User: The target is a DUF4198 domain-containing protein from Halobacteria.

Target sequence: MLTTHIKVDRQLVLETDRDDATVGDTVTVRVRDDWNRPVEGATIRTERGEHRTDESGRCRLTFREPGFWTLVAVKPSTDRVAYEPGRLLLRVASGSSSPRVVR

Starting antibody Fv: VH: QVQLQQSGPGLVKPSGTLSLTCAVSGASITSSALWSWVRQSPGRGLEWIGGIFLGGDAFYSPSLKSRVTMSVDQPKNQFSLHLTSVTAADTAVYYCARWDPNGDYWGQGTLVTVSS VL: DIQLTQSPSSLSVSVGDRVTITCRASQAIGLFLAWYQQKPGKAPKLLLYAADILQSGVPSRFSGSGSGTDFTLTISSLQPEDFATYYCQHDSRYLFFGGGTKVEIK

Here is the predicted structure of the unmutated complex.
């Protein structure tokens, strides 16, 4: 009996909730595949650490230094799915902050 | 196919301004990539000068920051480098590049000589 | 400022040899180191990124390793087309290059 397993290729794609961020802002990063499905348990790597996506394919990042940050998303392949790494550039500006008054 | 075509003078006088332009064909200048300049001299190897995102956010090498500016001309699909107060140490082959974490594209290189 | 120091600066090697090139960063840079190949008169070509991820279309004889400050590029069995200069690059927040390693025929 001949049995074959064909892996499905999934290209990881990173998206953010904003085009630009400022130091100290919280940025939501979403990882999806190239079929627009969220990818849970993907690891997002930055120069300063690693983060994991939740069941909606999201995680929240805060950056403490200005510059363009390279984000890399990876997920270990399984018997059925080969995950191709994704990359994104995020621009983080130096900024100023003002006190906020909640009324 | 994406192509980057460089233009600009190959000879610049000392204390003058080095100006180069990179015309992009086969794709539009996008906000997701860093539109960069890199130079190379025989003794120093590759040196990143800086890069610019669509929208005007620019990031410059700290060693050159005081003398460099970059710009994007979106209607012409071009981006440009200006380096002021040049000396013989700025003689190099200059490359424009689209730096995208998924891959990069480079111009053909322009030798710029700083000489009287 | 982050400085990248490559060693050796040059190698004389034969086809079929295993080649190892190192890159050391002056500060920790996580996994954010890339490797480029450059042949005379041509623009550099990306080989690896994120320390060990092979760029699409690059032969599997190229591999990378390392994290933090110490990184290695390995060519498992050198081919004639691999004689070139190799550069490491830190590729987050800045794009700093190492000094290069020239790999030439013995």
């Amino acid at each position: 009996m001949l049995t074959t397993h064909i892996k499905v290729d999934r290209q990881l794609v990173l998206e953010t909730d904003r085009d630009d961020a400022t130091v100290g802002d919280t940025v939501t990063v979403r990882v999806r595949d190239d079929w627009n499905r969220p990818v849970e348990g993907a690891t997002i790597r930055t120069e300063r650490g690693e983060h994991r996506t939740d069941e909606s394919g999201r995680c929240r990042l805060t950056f403490r230094e200005p510059g363009f940050w390279t984000l890399v998303a990876v997920k270990p392949s399984t018997d059925r799915v080969a995950y191709e790494p994704g990359r994104l550039l995020l621009r983080v500006a130096s900024g100023s902050s003002s006190p906020r008054v909640v009324r | 196919q994406v192509q980057l075509q460089q233009s600009g003078p190959g000879l610049v006088k000392p204390s003058g301004t080095l100006s180069l332009t990179c015309a992009v064909s086969g794709a539009s200048i996008t906000s997701s990539a860093l539109w960069s300049w890199v130079r190379q001299s025989p003794g120093r190897g590759l040196e990143w000068i800086g890069g610019i995102f669509l929208g005007g956010d620019a990031f410059y090498s700290p060693s050159l920051k005081s003398r460099v500016t970059m710009s994007v001309d979106q209607p012409k699909n071009q981006f440009s480098l200006h380096l002021t107060s040049v000396t013989a140490a700025d003689t190099a082959v200059y490359y424009c590049a689209r730096w995208d974490p998924n891959g990069d594209y480079w111009g053909q290189g322009t030798l710029v000589t700083v000489s009287s | 400022d982050i400085q990248l120091t490559q060693s050796p600066s040059s190698l004389s090697v034969s086809v079929g040899d295993r080649v190892t090139i190192t890159c050391r960063a002056s500060q920790a840079i996580g996994l954010f180191l890339a490797w480029y190949q450059q042949k005379p008169g041509k623009a550099p070509k990306l080989l690896l990124y994120a320390a060990d991820i092979l760029q699409s279309g690059v032969p599997s004889r190229f591999s990378g390793s390392g994290s933090g400050t110490d990184f290695t590029l390995t060519i498992s069995s050198l081919q004639p087309e691999d004689f070139a200069t190799y550069y490491c690059q830190h590729d987050s927040r800045y794009l700093f290059f190492g000094g290069g390693t020239k790999v030439e025929i013995k």

Expert: All structures and binding effects here are computed and would need confirming by experiment.

User: Numbering each chain sequentially, how would heavy-chain alanine 33 to proline with light-chain tyrosine 49 to asparagine fare?

Expert: Likely far worse than the starting design, which stays the running best. Pro33 in CDR-H1 gains packing on target Leu89, but framework Asn49 hardly reaches target Arg87, where the tyrosine ring rested. Lost packing or proline's rigidity could be responsible.

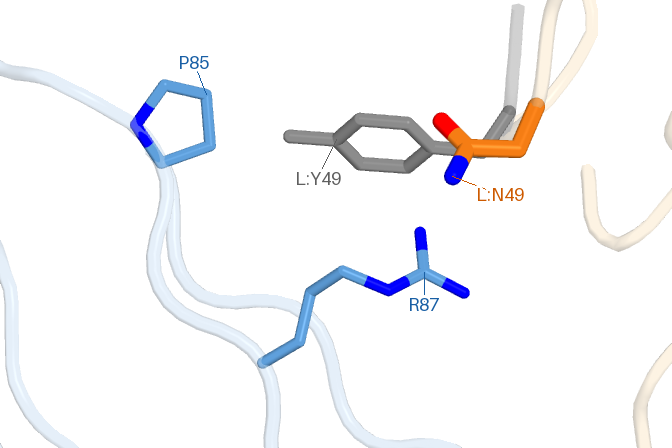
Light-chain tyrosine 49 to asparagine near target Pro85 and Arg87, with the old side chain gray, the new orange and the target blue. The close-ups each come from a single predicted structure, whose polar contacts are dashed; the discussion ignores those that don't recur across predictions.

User: Would light-chain aspartate 91 to isoleucine with arginine 93 to isoleucine strengthen binding?

Expert: No, it is predicted to weaken greatly, with no reliable pose. In the original CDR-L3, Asp91's backbone hydrogen-bonds to target Thr70, while Arg93 forms salt bridges with target Glu47 and Glu65. Isoleucine cannot pair with those acids, one plausible cause.

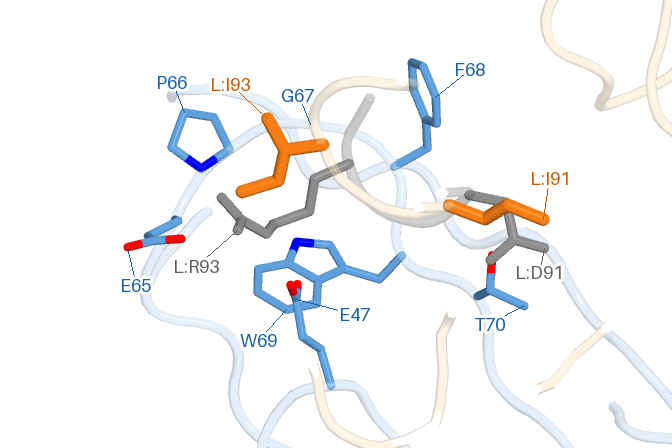
Light-chain aspartate 91 and arginine 93 to isoleucine, with target Glu47, Glu65 and Thr70.

User: Summarise the effect of heavy-chain aspartate 57 to serine with light-chain arginine 93 to histidine.

Expert: Reduced binding is predicted. Ser57 in CDR-H2 removes a negative charge near target Asp20 and hydrogen-bonds to target Arg91. His93 keeps arginine's contacts with target Phe68 and Trp69 and bonds to Pro66's backbone, but loses the salt bridges, which may outweigh the gains.

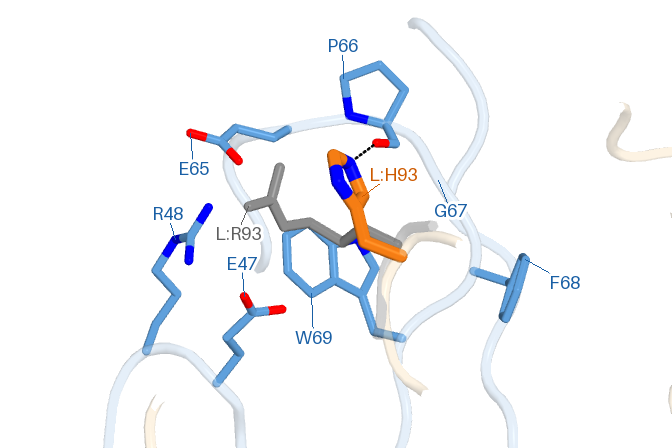
Light-chain arginine 93 to histidine, with target Glu47, Glu65, Pro66 and Trp69.

User: Predict the consequence of light-chain isoleucine 53 to valine with serine 92 to aspartate.

Expert: Probably much weaker engagement, and no dependable pose emerges. Ile53 in CDR-L2 lay against target Pro85, and Ser92 in CDR-L3 hydrogen-bonded to target Thr70's backbone. Valine is shorter, and aspartate brings negative charge near target Glu47; either might contribute.

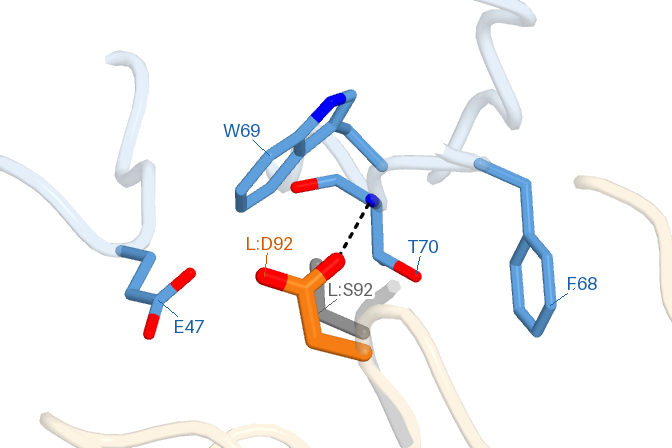
Light-chain serine 92 to aspartate, with target Glu47 and Thr70.

User: Is heavy-chain phenylalanine 53 to valine with aspartate 100 to serine deleterious?

Expert: Yes, in the prediction. Phe53 in CDR-H2 spans target Phe68, Leu89 and Arg91, whereas valine reaches only Phe68. Position 100 in CDR-H3 just grazes target Arg87 either way, so losing the broad ring seems the likelier cause.

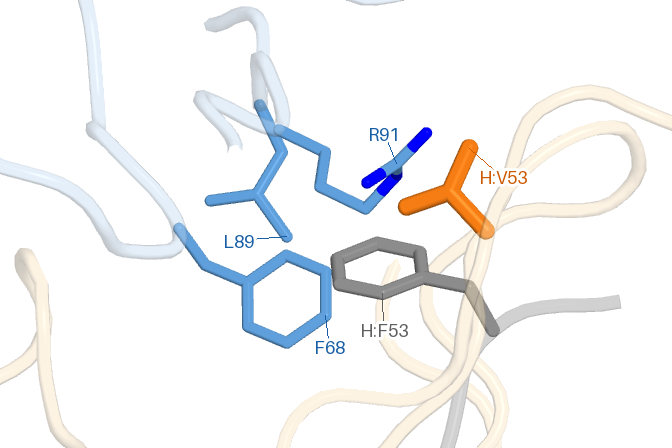
Heavy-chain phenylalanine 53 to valine, with target Phe68, Leu89 and Arg91.

User: How would heavy-chain leucine 34 to proline with light-chain arginine 93 to leucine fare?

Expert: Likely far worse than the running best. Position 34 in CDR-H1 trades contact with target Phe68 for Leu89. Leu93 lies against target Glu47 and Trp69 but offers no charge, suggesting that packing alone is a poor substitute, though the proline may also hurt.

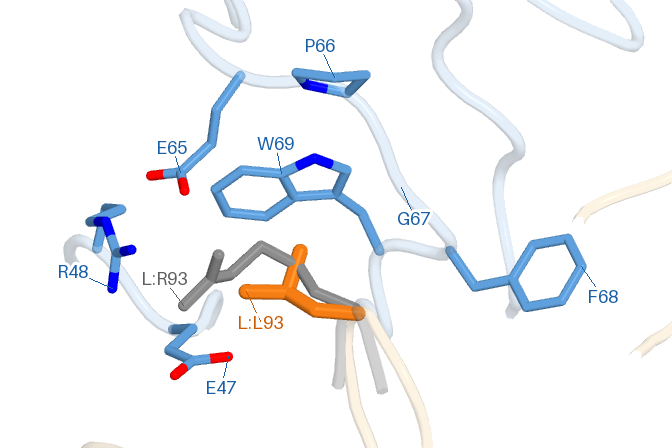
Light-chain arginine 93 to leucine, with target Glu47, Glu65 and Trp69.

User: Would heavy-chain phenylalanine 53 to threonine with light-chain serine 92 to isoleucine strengthen binding?

Expert: No, a steep weakening is expected. The pose is too uncertain to read new contacts, but the pair removes both the ring covering target Phe68, Leu89 and Arg91 and the hydroxyl bonding to target Thr70.

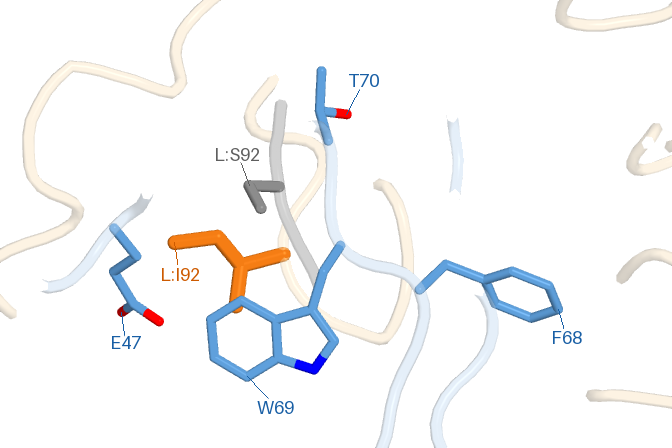
Light-chain serine 92 to isoleucine, with target Trp69 and Thr70.

User: Summarise the effect of heavy-chain glycine 103 to glutamate with light-chain serine 92 to proline.

Expert: Sharply reduced binding is predicted, without a credible pose. Gly103 in CDR-H3 only brushed target Arg87, while Ser92 bonded to target Thr70. Replacing a flexible glycine or introducing proline could distort these loops.

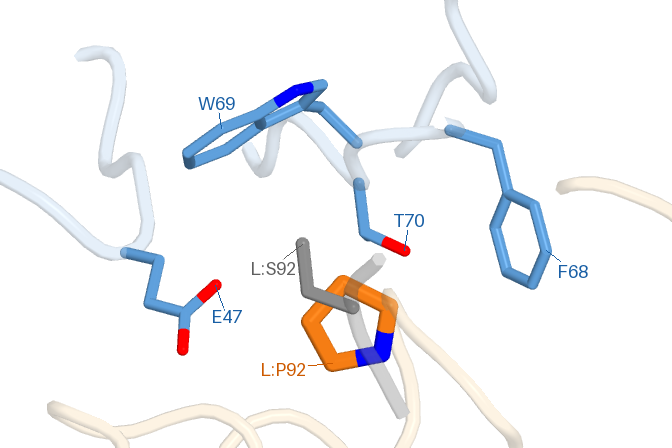
Light-chain serine 92 to proline, with target Trp69 and Thr70.

User: Predict the consequence of heavy-chain serine 31 to aspartate with light-chain alanine 28 to aspartate.

Expert: Probably no change in engagement, so neither mutation is kept. Position 31 in CDR-H1 makes no lasting contact, and position 28 in CDR-L1 only skims target Glu47 and Arg48, before and after. These peripheral sites seem to tolerate negative charge.

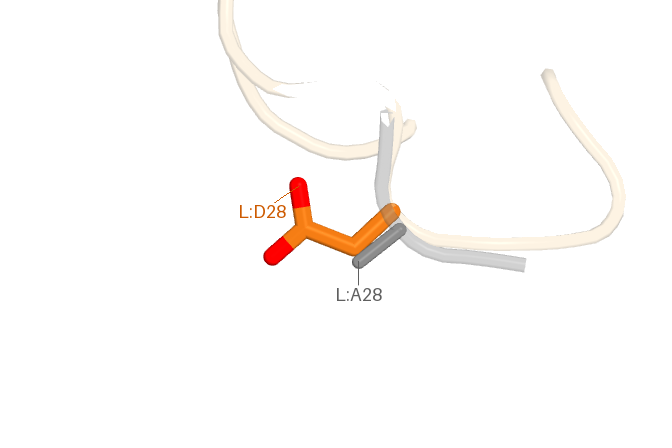
Light-chain alanine 28 to aspartate, with no target residue close enough to draw.

User: Is light-chain tyrosine 49 to alanine with leucine 95 to isoleucine deleterious?

Expert: Yes, it is predicted to be. Alanine gives up tyrosine's packing on target Arg87, as asparagine did. Ile95 in CDR-L3 retains leucine's contact with target Phe68, but heavy-chain Phe59 loses its own, and heavy-chain Trp99 leaves target Thr70. Either mutation could contribute.

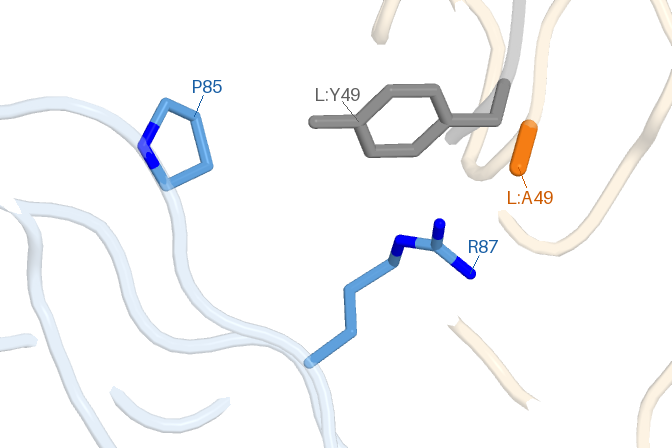
Light-chain tyrosine 49 to alanine, with target Pro85 and Arg87.

User: How would light-chain tyrosine 49 to threonine with arginine 93 to glutamate fare?

Expert: Likely far worse than the running best, with no trustworthy pose. The ring against target Arg87 is gone, and the charge that paired with target Glu47 and Glu65 is reversed, presumably repelling them.

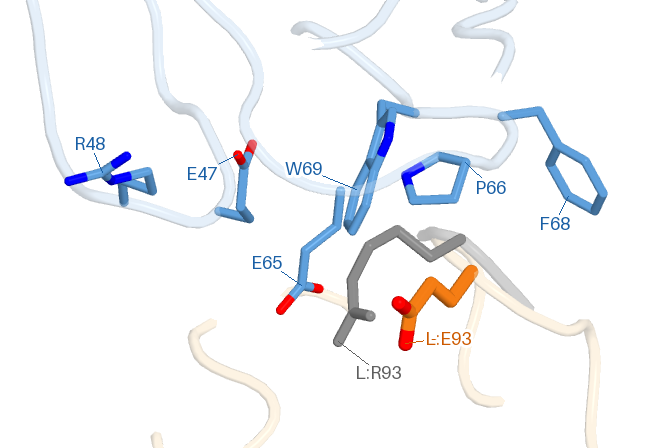
Light-chain arginine 93 to glutamate, with target Glu47, Arg48 and Glu65.

User: Would heavy-chain proline 101 to tyrosine with asparagine 102 to lysine strengthen binding?

Expert: No, predicted binding stays about the same, and neither is kept. In CDR-H3, Tyr101 still rests on target Arg87 but loses proline's backbone hydrogen bond to it and the packing on Leu89. Lys102 loses asparagine's faint touch on Arg87. New light-chain contacts with target Glu47 and Arg48 may compensate.

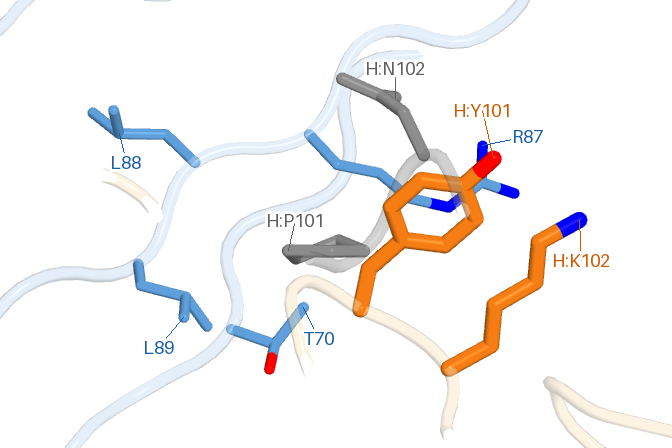
Heavy-chain proline 101 to tyrosine and asparagine 102 to lysine, with target Arg87 and Leu89.

User: Summarise the effect of light-chain serine 92 to leucine with tyrosine 94 to phenylalanine.

Expert: Reduced binding is expected. Leu92 fits against target Glu47 and Trp69, but serine's hydrogen bond to Thr70 disappears, as does light-chain His90's to Glu47. Neighboring position 94 stays marginal to target Phe68, so those lost bonds are the likelier explanation.

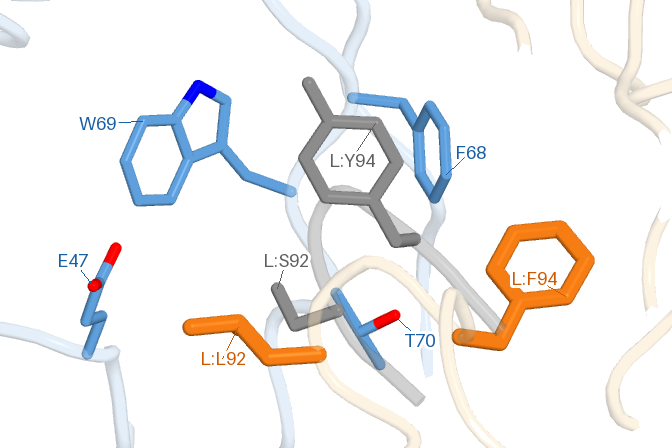
Light-chain serine 92 to leucine and tyrosine 94 to phenylalanine, with target Glu47, Phe68, Trp69 and Thr70.

User: Predict the consequence of heavy-chain glycine 103 to serine with light-chain aspartate 91 to asparagine.

Expert: Probably weaker engagement. Asn91 preserves the backbone hydrogen bond to target Thr70, and Ser103 remains at the fringe of target Arg87. The contacts do not explain the decline.

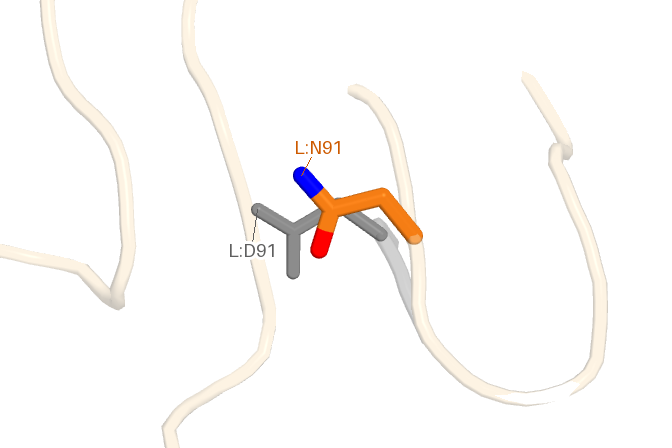
Light-chain aspartate 91 to asparagine, with no target residue close enough to draw.

User: Is heavy-chain serine 32 to arginine with light-chain serine 92 to arginine deleterious?

Expert: Yes, as modelled, so the starting design remains the running best. Position 32 in CDR-H1, formerly just brushing target Leu89, gains a salt bridge to Asp19 and hydrogen bonds to Thr16 and Leu89. Arg92 pairs with target Glu47 and Glu65 but forfeits the Thr70 bond. Packing on target Phe68, Thr70 and Arg45 also thins elsewhere, perhaps outweighing the new salt bridges.

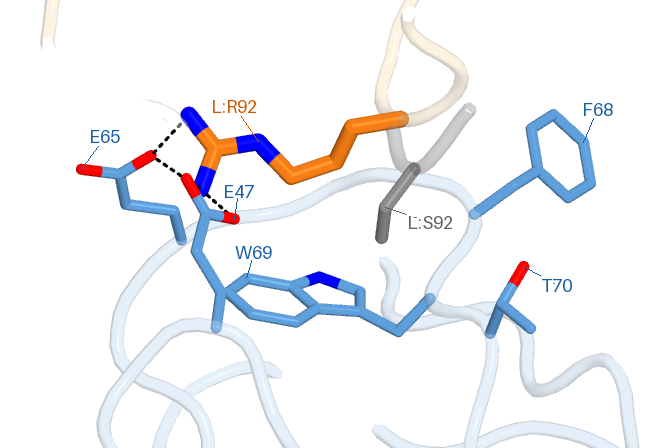
Light-chain serine 92 to arginine, with target Glu47, Glu65 and Thr70.

User: How would heavy-chain serine 32 to lysine with proline 101 to asparagine fare?

Expert: Likely better, and this pair becomes the running best. Asn101 keeps the backbone bond and packing with target Arg87, packs on Leu88 and replaces proline's packing on Leu89 with a hydrogen bond to its backbone. Lys32 comes near target Asp19, though only loosely. A polar group satisfying the strand's backbone may help, despite heavy-chain Trp99 and light-chain Leu95 losing their packing, but neither mutation is isolated.

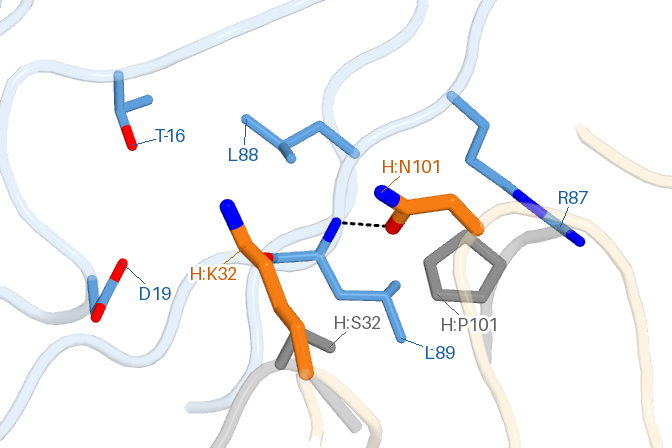
Heavy-chain serine 32 to lysine and proline 101 to asparagine, with the old binder overlaid on the new pose beside target Asp19, Arg87, Leu88 and Leu89.

User: Would adding light-chain phenylalanine 32 to glutamate and tyrosine 49 to glutamate strengthen binding?

Expert: No, it is predicted to weaken greatly, so both are dropped. Phe32 in CDR-L1 covers target Arg45, Thr46, Glu47, Thr70 and Val72; glutamate keeps only Thr46 and Glu47, bonding to the latter's backbone. Glu49 gains a salt bridge with target Arg87 but leaves Val72. Charge seems a poor replacement for this nonpolar cover.

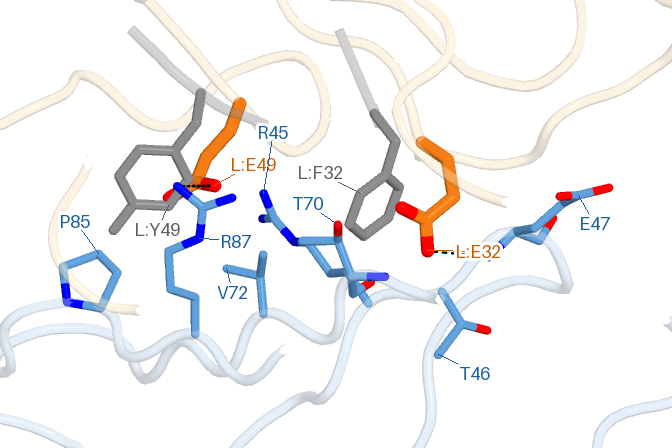
Light-chain phenylalanine 32 and tyrosine 49 to glutamate, with target Arg45, Glu47, Val72 and Arg87.

User: Summarise the effect of light-chain leucine 31 to lysine with phenylalanine 32 to methionine.

Expert: Enhanced binding is predicted, making this the running best. Flexible, nonpolar Met32 retains all of phenylalanine's partners, so a ring appears unnecessary. Beside it, Lys31 packs on target Arg45 as leucine did, despite their like charges. Light-chain Asp52 gains a salt bridge to Arg45 and light-chain Ala50 meets target Val72, which may explain the gain, though the credit cannot be divided.

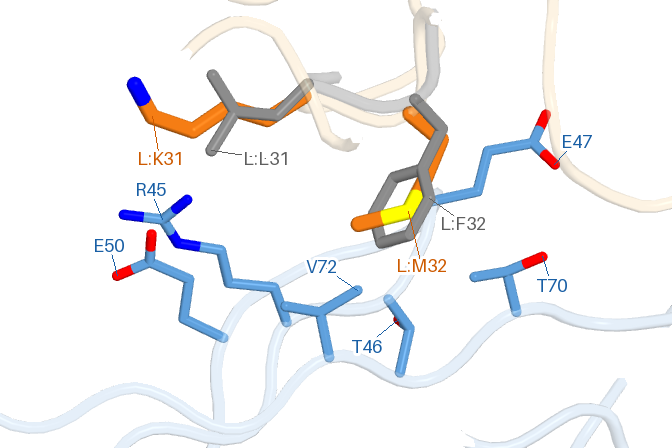
Light-chain leucine 31 to lysine and phenylalanine 32 to methionine, with target Arg45, Glu47, Thr70 and Val72.

User: Which design is best overall?

Expert: The one carrying heavy-chain Lys32 and Asn101 with light-chain Lys31 and Met32. It is predicted to bind far better than the start, in a confidently modelled complex where heavy-chain Lys32 forms a salt bridge with target Asp19.

Final sequence: VH: QVQLQQSGPGLVKPSGTLSLTCAVSGASITSKALWSWVRQSPGRGLEWIGGIFLGGDAFYSPSLKSRVTMSVDQPKNQFSLHLTSVTAADTAVYYCARWDNNGDYWGQGTLVTVSS VL: DIQLTQSPSSLSVSVGDRVTITCRASQAIGKMLAWYQQKPGKAPKLLLYAADILQSGVPSRFSGSGSGTDFTLTISSLQPEDFATYYCQHDSRYLFFGGGTKVEIK

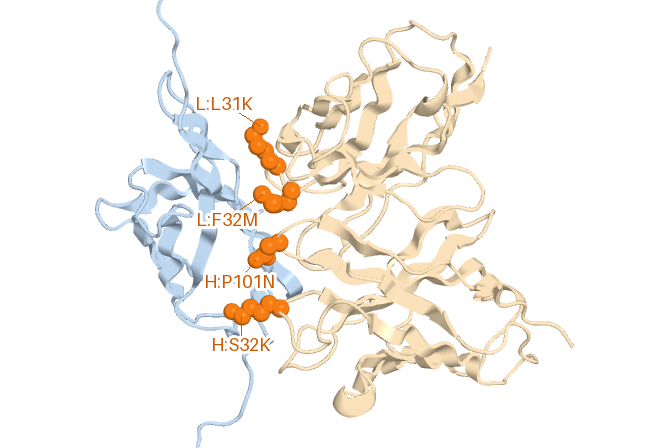
The final complex, with the target pale blue, the binder pale orange and the changed side chains as orange spheres.

User: What does this target want from a binder?

Expert: On the heavy chain, the predictions favor a broad ring at 53 over target Phe68, Leu89 and Arg91, with Leu34 and Phe59 also covering Phe68. They favor Asn101 along the Arg87 strand together with Lys32 near Asp19.

On the light chain, they favor Arg93 facing target Glu47, Ser92's hydroxyl and Asp91's backbone bonding to target Thr70, and Tyr49 against target Val72 and Arg87. Position 32 suits a sizeable nonpolar side chain, best as methionine alongside Lys31.

They disfavor replacing light-chain Tyr49, Ser92 or Arg93, shrinking heavy-chain Phe53, putting proline in CDR-H1, and trading broad packing for a new salt bridge. Because mutations came in pairs, each single-position preference remains an inference.